Nanobody substitutions at the interface with PAI 1

The target is protease synthase and sporulation negative regulatory protein PAI 1, and the binder is a nanobody. All structures and changes in binding described here are predictions, with no measurement behind them.

Target sequence: MIKITEASIEDIAKIQEIAHITWPITYGEILTKEQLDYMLDLIYSDEALSKQIQNKEQLFYMISDADSIIGFIGIEHNYKNEAITKIHKIYLLPETQGKGFGKIVFEEIAKMALENNSNELLLNVNRFNTALNFYKKLGFEIKETVDIEIGNGYLMEDYVMGKKI

Starting nanobody: QVQLVESGGGLVQAGGSLRLSCAASGRTISDYIMGWFRQAPGKERDIVAAINGSVGRTYYADSVKGRFTISRDNAKNTVYLQMNSLKPEDTAVYYCNALDLRYETQGPPFSWGQGTQVTVSS

Computed backbone of the complex, before any changes:
């Protein structure tokens, strides 16, 4: 059974572990090893995560399957002062792929968003990410295209996707 | 969208010092990881130093540790690179960069300045 629980300071080490596993898989074709290392160090450091969690700058949740932590979420309600919940982070460990957990997780996020007076979920997805079709099946629609310069003149194209709830 | 303007480059003799500045506008640098990159002729753009604008944690490439210091002034919305003990191999165009702290390939994670030339003569 999938369970989503608010993260606390005690979860920081596990968040860091999951990020170090999932980031190379997600971004390894677009970021160099050095970029991966310093970004992980600066974004997911103890002090950065502590500040975000303690000050609720972003809401972090742990995802569990039968008491085993399998992922984490970072979300923001009232995104840009609108009735929108922005999903900034959603990471599941690679061994969980193909088990239908993603759909259950998004249903729980929608419940949390509704409880916080949101009527829409928003996320970004890279156009080369195979999850694009998954988000479309969940009822997300492409709202805009964003070009992202990643160095040496290369552009990475992302979609902003939204789902009314 | 953050706009970045670098300044402080120039010609300096080996062993000398320069201080680069990156003035940001549009958004506060506390929302970003601010970085300095450099590109020598015929080479790729390499990370030099970075700072988490929110908490102040820093990163330095091995080639500059002990010689360069990155710092921030959130009130002036500016990031600095103090470069000491300069060597000819430090010659490059130096670029300021901003990476959104909530980075997930979501939104515009990178903003670049136009660069400032640093030339270190032997």
């Amino acid at each position: 059974m999938i369970k989503i629980t608010e993260a606390s300071i005690e979860d920081i080490a596990k968040i860091q572990e999951i990020a170090h596993i999932t980031w190379p898989i997600t971004y390894g074709e677009i970021l160099t090893k050095e970029q991966l290392d310093y970004m992980l160090d600066l974004i997911y450091s103890d002090e950065a995560l502590s500040k975000q969690i303690q000050n609720k700058e972003q809401l972090f949740y742990m995802i569990s399957d039968a008491d085993s932590i399998i992922g984490f979420i970072g979300i923001e309600h009232n995104y840009k002062n609108e009735a929108i919940t922005k999903i900034h982070k959603i990471y599941l460990l690679p061994e969980t792929q193909g088990k239908g957990f993603g759909k259950i997780v998004f249903e729980e996020i929608a419940k949390m968003a509704l409880e916080n007076n949101s009527n829409e979920l928003l996320l970004n997805v890279n156009r080369f990410n195979t999850a694009l079709n998954f988000y479309k099946k969940l009822g997300f629609e492409i709202k805009e295209t964003v070009d992202i310069e990643i160095g040496n003149g290369y552009l990475m194209e992302d979609y902003v996707m939204g789902k009314k709830i | 969208q953050v706009q970045l303007v670098e300044s402080g480059g120039g010609l300096v003799q080996a062993g000398g010092s320069l201080r680069l500045s990156c003035a940001a506008s549009g958004r506060t640098i506390s929302d970003y990881i601010m970085g300095w990159f450099r590109q020598a002729p015929g080479k790729e753009r390499d990370i030099v130093a970075a700072i988490n604008g929110s908490v102040g944690r820093t990163y330095y490439a091995d080639s500059v540790k002990g010689r360069f210091t990155i710092s921030r002034d959130n009130a002036k919305n500016t990031v600095y690179l103090q470069m000491n003990s300069l060597k000819p191999e430090d010659t490059a165009v130096y670029y300021c960069n901003a990476l959104d702290l909530r980075y997930e390939t979501q939104g515009p994670p990178f903003s670049w300045g136009q660069g400032t030339q640093v030339t270190v003569s032997s």

Residues are numbered sequentially along each chain, without an antibody numbering scheme. The nanobody starts with Ile33, Ile47, Ala50 and Tyr59 against a target helix bearing Tyr38 and Leu42, while its Arg57 forms salt bridges with the target's Asp41 and Glu47. CDR3 reaches the target's strands, pairing Arg102 with Glu76 and Glu104 with Lys89.

1. With isoleucine in place of Ala50 and valine in place of Pro109, computed binding goes down sharply. Ala50 in CDR2 sits against the target's Tyr38, and Pro109 in CDR3 against its Ile148, but the mutant cannot be placed reliably. Crowding at Tyr38 or a loosened loop could each be responsible. The starting design stays.

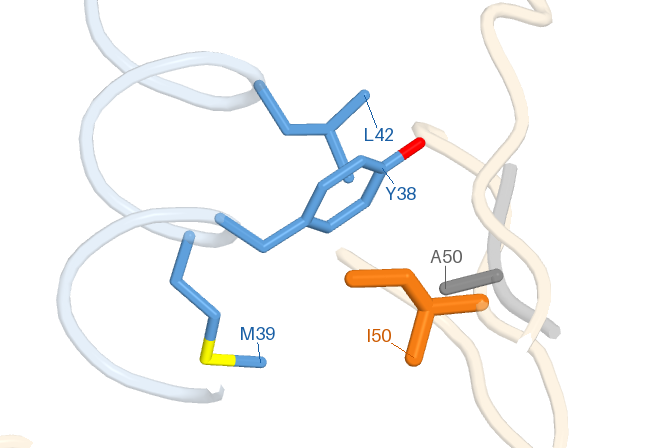
Isoleucine in place of Ala50 near the target's Tyr38, Met39 and Leu42, with the old side chain gray, the new one orange and target residues blue. Dashes in these pictures mark polar contacts in a single prediction; some don't hold up in repeat predictions, and the text doesn't count them.

2. Threonine in place of Asn52 brings a large fall in computed binding. This CDR2 asparagine hydrogen-bonds to the backbone of the target's Leu42, and no dependable pose emerges without it. Threonine is polar too, but probably too short to make the same bond, and it is dropped.

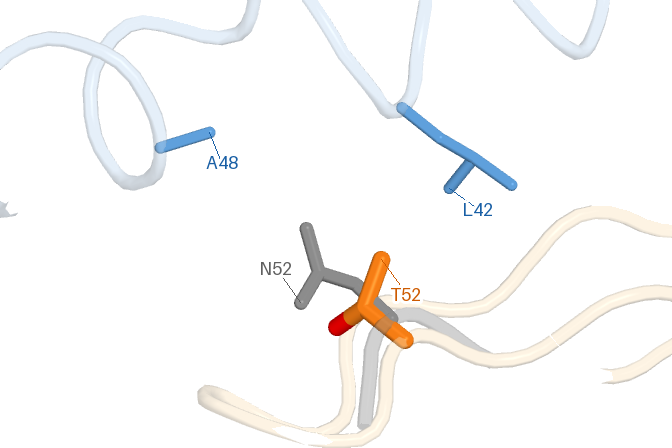
Threonine in place of Asn52, beside the target's Leu42 and Ala48.

3. Arginine in place of Ser54 also sends computed binding far down. The CDR2 serine hydrogen-bonds to the target's Lys51, whereas the mutant's placement is uncertain. A long, positive side chain plausibly suits a lysine neighbor poorly, so the serine stays.

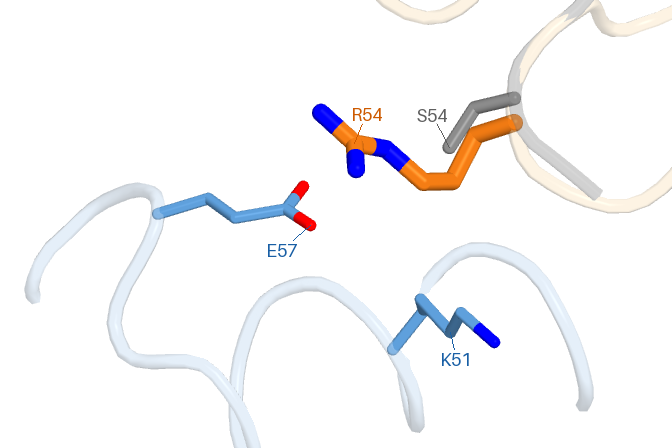
Arginine in place of Ser54, near the target's Lys51 and Glu57.

4. The next mutant has proline in place of Ile33 and valine in place of Glu104, and computed binding goes down steeply. Ile33 in CDR1 covers the target's Leu42 and Ile43, while Glu104 bonds with its Tyr27, Tyr44 and Lys89. Proline constrains the backbone and valine has no polar side chain, but with no trustworthy pose and two substitutions, the cause is unresolved. Neither is kept.

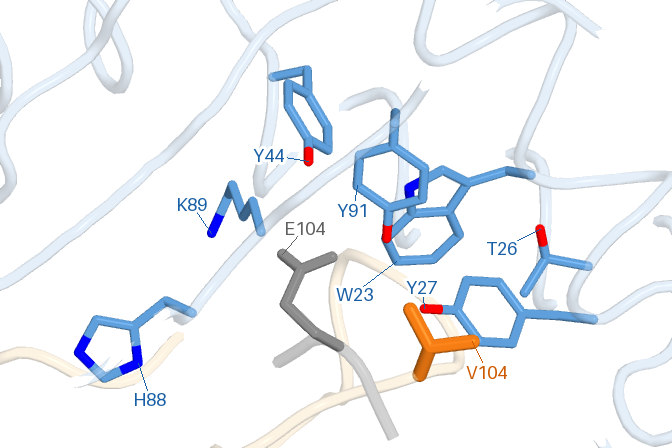
Valine in place of Glu104, laid onto the earlier design's pose near the target's Tyr27, Tyr44 and Lys89.

5. Glutamate in place of Tyr103 makes computed binding go up. The CDR3 tyrosine has no consistent partner, while glutamate forms a salt bridge with Lys86 on a target strand. Giving an idle position a complementary charge likely explains the gain, though the binder's Gln39 also picks up a hydrogen bond to the target's Asn152. This becomes the best design so far.

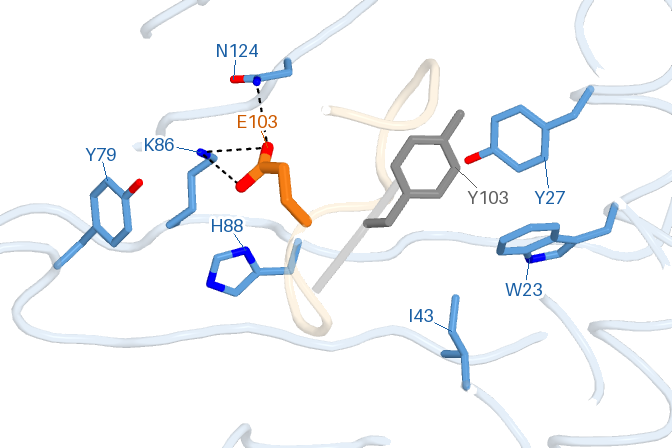
Glutamate in place of Tyr103, with the target's Tyr79, Lys86 and His88.

6. Computed binding goes down with glycine in place of Leu101 and aspartate in place of Arg102. The leucine only grazes the target's Ile43 and Lys89, and glycine makes a backbone hydrogen bond to that lysine. Aspartate stays against the target's His88 and bonds to its Gln52, but the salt bridge to its Glu76 disappears. Charge reversal is a likely culprit, although glycine's flexibility could contribute. Both are discarded.

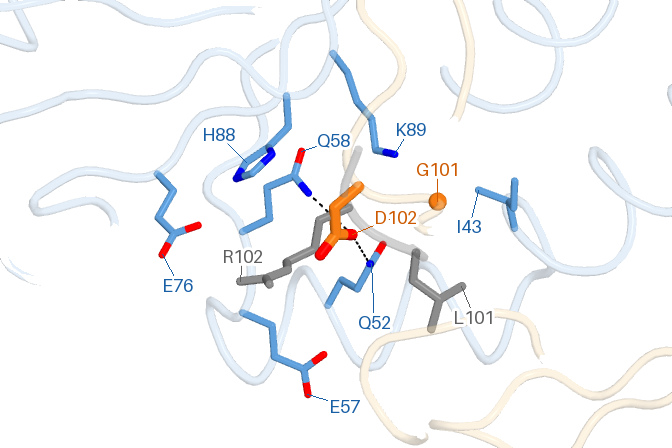
Glycine in place of Leu101 and aspartate in place of Arg102, near the target's Gln52, Glu76, His88 and Lys89.

7. Tryptophan in place of Thr105, together with alanine in place of Pro109, leaves computed binding about level. Tryptophan keeps the backbone hydrogen bond with the target's His88 and adds contact with its Asn124 and Met156. Alanine settles against the target's Ile148, which the proline only skims in this design. The extra contact brings no evident benefit, and the pair is not adopted.

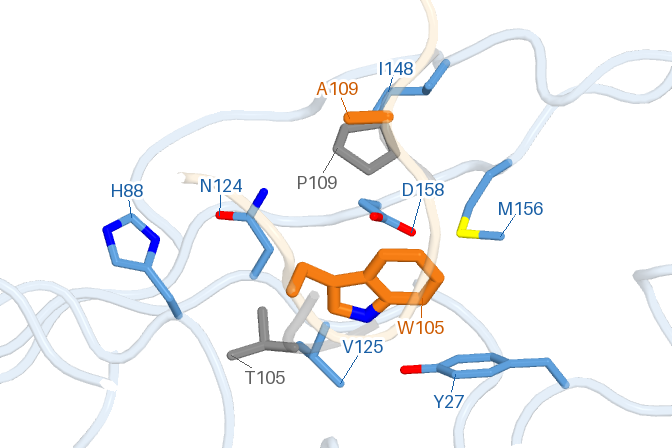
Tryptophan in place of Thr105 and alanine in place of Pro109, near the target's His88, Asn124, Ile148 and Met156.

8. With leucine in place of Pro108, computed binding hardly moves. Proline rests on the target's Leu31, and leucine extends that contact to its Trp23 and Tyr27. Perhaps the added hydrophobic contact is offset by losing proline's rigidity in CDR3. The proline stays.

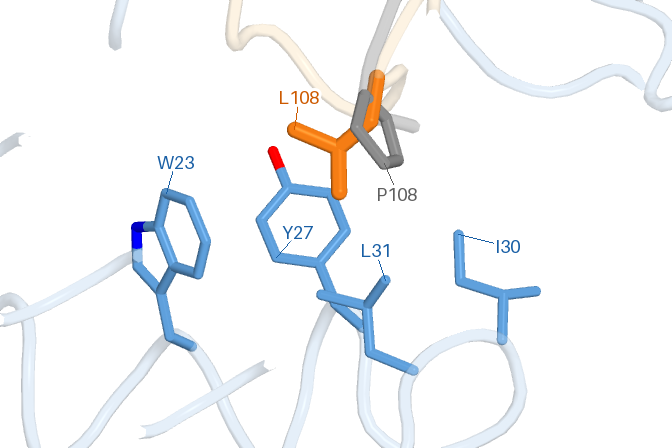
Leucine in place of Pro108, beside the target's Trp23, Tyr27 and Leu31.

9. Leucine in place of both Tyr59 and Gln106 takes computed binding a long way down. Tyr59 lies against the target's Tyr38 and hydrogen-bonds to its Glu34, while Gln106 bonds to its Asn129. The mutant gives up an aromatic ring and both polar groups, and finds no convincing pose. Which loss matters more is unknown, and neither substitution is retained.

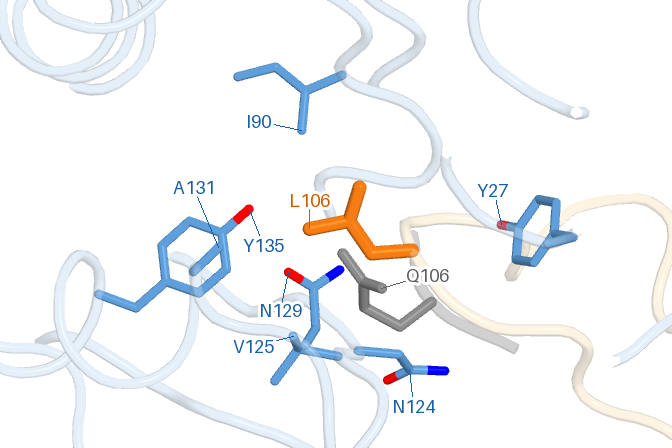
Leucine in place of Gln106, near the target's Asn124, Val125 and Asn129.

10. Lysine in place of Arg102 sends computed binding up. Lysine preserves the salt bridge to the target's Glu76 and the contact with its His88. It also hydrogen-bonds to the backbone of the target's Glu57, and its own backbone bond shifts from His88 to Lys89. The slimmer side chain seems to deliver the same charge with a better fit. The binder's Gln39 loses its bond to Asn152, which thus looks dispensable. The best design so far now carries Lys102 and Glu103.

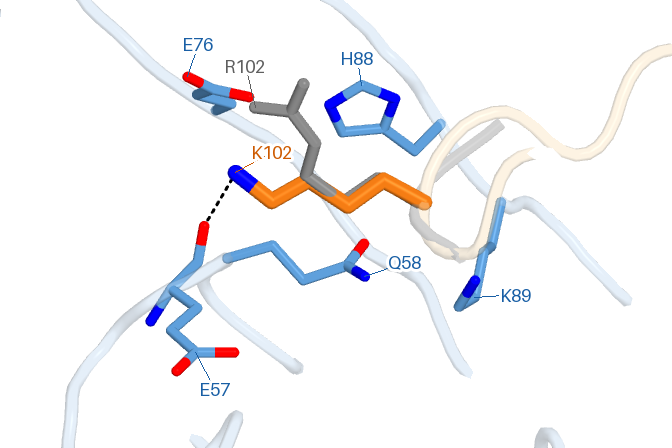
Lysine in place of Arg102, with the target's Glu57, Glu76, His88 and Lys89.

11. Glutamine in place of Glu104 makes little difference to computed binding. The salt bridge to the target's Lys89 becomes a hydrogen bond, and contact with its Tyr44 is lost, while its Trp23, His88 and Tyr91 remain engaged. This suggests that a neutral polar group can stand in for the charge here. Glutamate is retained.

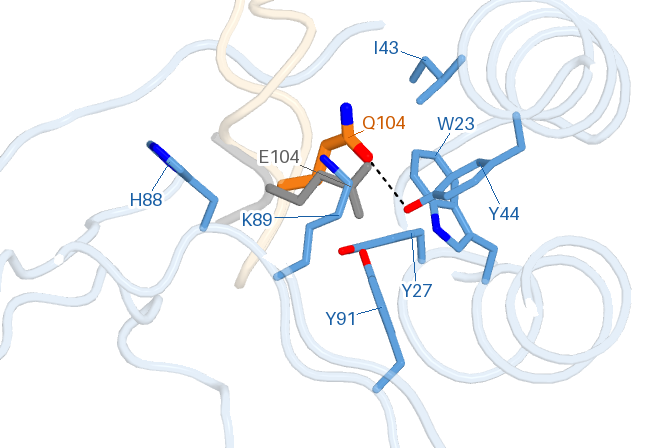
Glutamine in place of Glu104, among the target's Trp23, Tyr44, Lys89 and Tyr91.

12. Leucine in place of Pro108, now alongside Lys102, leaves computed binding essentially unchanged. Proline already meets the target's Tyr27 and Leu31 here, and leucine adds its Trp23. Elsewhere, the binder's Gln106 loses contact with the target's Asn126. With no net advantage, leucine is left out.

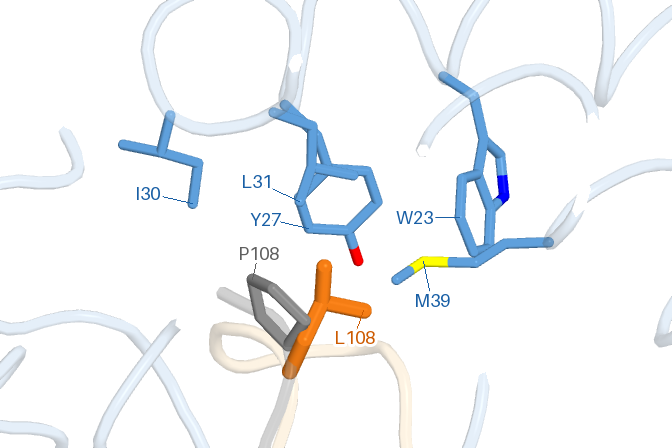
Leucine in place of Pro108, near the target's Trp23, Tyr27, Leu31 and Met39.

13. With phenylalanine in place of Tyr59, computed binding goes down. The ring still lies against the target's Tyr38 and Leu42, but the hydrogen bond and contact with its Glu34 are gone. Removing the hydroxyl while offering nothing in return probably accounts for the drop, so tyrosine stays.

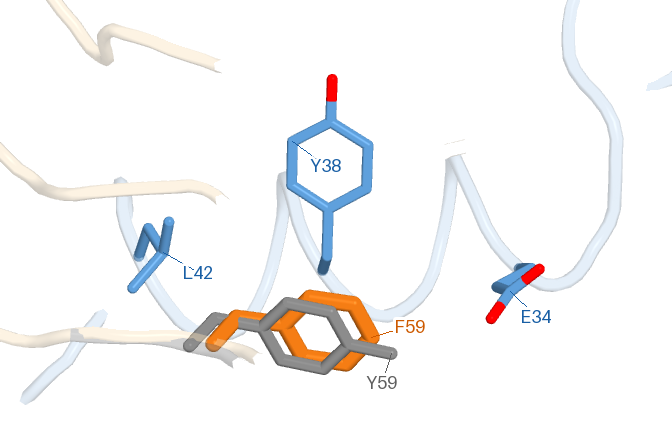
Phenylalanine in place of Tyr59, beside the target's Glu34, Tyr38 and Leu42.

14. Tyrosine in place of both Asn52 and Gly107 drives computed binding far down, with no reliable pose. The asparagine that bonds to the backbone of the target's Leu42 is again removed. Gly107 only brushes the target's Tyr27, Ile30 and Asp158, but may lack room for a ring. Replacing Asn52 alone was already costly with threonine, so this says little about position 107. Both are set aside.

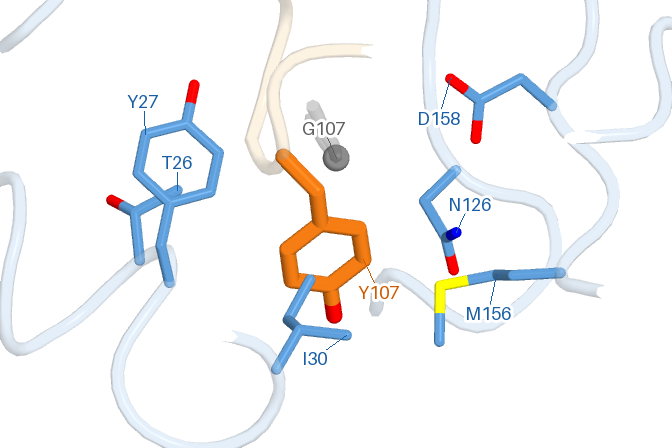
Tyrosine in place of Gly107, laid onto the earlier design's pose near the target's Tyr27, Ile30 and Asp158.

15. Tryptophan in place of Tyr59, with isoleucine in place of Leu101, makes computed binding go up. Like phenylalanine, tryptophan loses the target's Glu34, but it spans Tyr38, Asp41 and Leu42, and the binder's Ile33 now reaches Tyr38 too. Isoleucine, like the leucine before it, makes only glancing contact. Broader coverage of the helix may outweigh the lost bond and a few contacts shed elsewhere, though neither substitution is tested alone. Both join the best design so far.

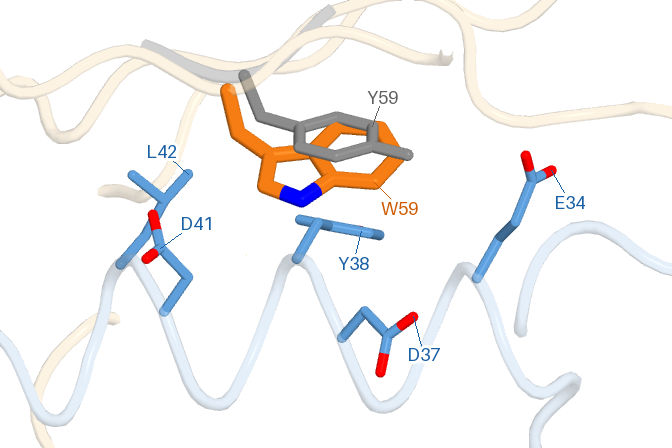
Tryptophan in place of Tyr59, with the target's Glu34, Tyr38, Asp41 and Leu42.

16. In this new background, leucine in place of Pro108 holds computed binding roughly steady. Proline here just skims the target's Ile148, whereas leucine meets its Tyr27, Leu31 and Met39. The contacts do not explain why this brings no gain, and proline stays.

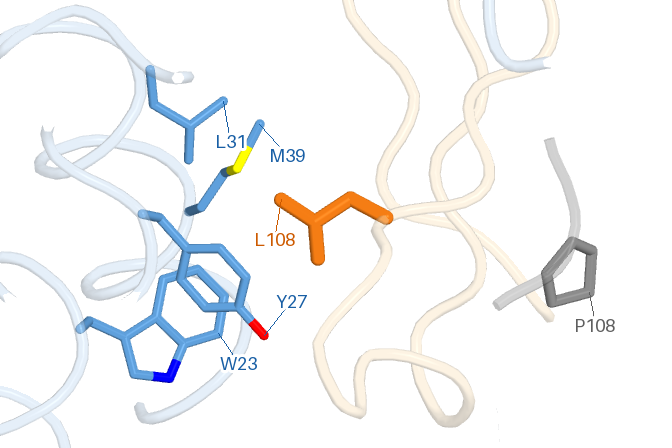
Leucine in place of Pro108, with the old binder laid onto the new pose near the target's Tyr27, Leu31 and Met39.

The best design overall is mutant 15, carrying Trp59, Ile101, Lys102 and Glu103. Its computed binding is far above the starting design's, and its interface is predicted with confidence.

Final nanobody: QVQLVESGGGLVQAGGSLRLSCAASGRTISDYIMGWFRQAPGKERDIVAAINGSVGRTWYADSVKGRFTISRDNAKNTVYLQMNSLKPEDTAVYYCNALDIKEETQGPPFSWGQGTQVTVSS

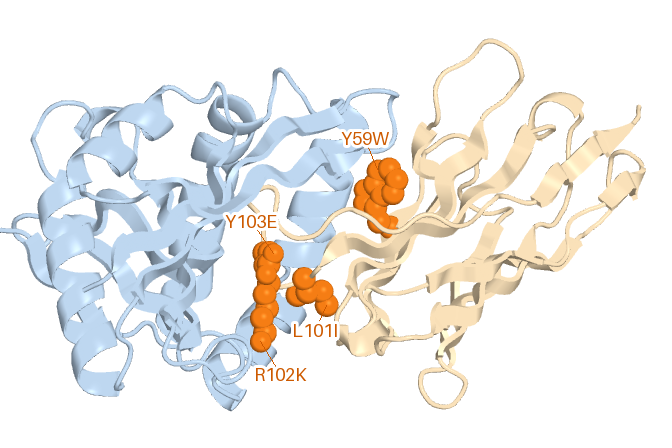
The final complex, with the target pale blue, the binder pale orange and the side chains that differ from the start as orange spheres.

Against the target's helix around Tyr38 and Leu42, the predictions favor hydrophobic cover from the binder's Ile33, Ile47 and Ala50, plus an aromatic at 59 that either bonds to the target's Glu34, as tyrosine does, or covers more surface, as tryptophan does. They favor keeping the binder's compact, polar Asn52 and Ser54. Its Arg57 bridges the target's Asp41 and Glu47 in both the starting and final designs, but is never varied.

Against the strands, the predictions favor matched charges in CDR3: lysine at 102 for the target's Glu76, and glutamate at 103 for its Lys86. Position 104 accepts glutamate or glutamine beside the target's Lys89, while extra hydrophobic bulk at 105 or 108 shows no clear benefit. The substitutions to avoid are threonine at 52, arginine at 54 and phenylalanine at 59, and probably an acidic residue at 102.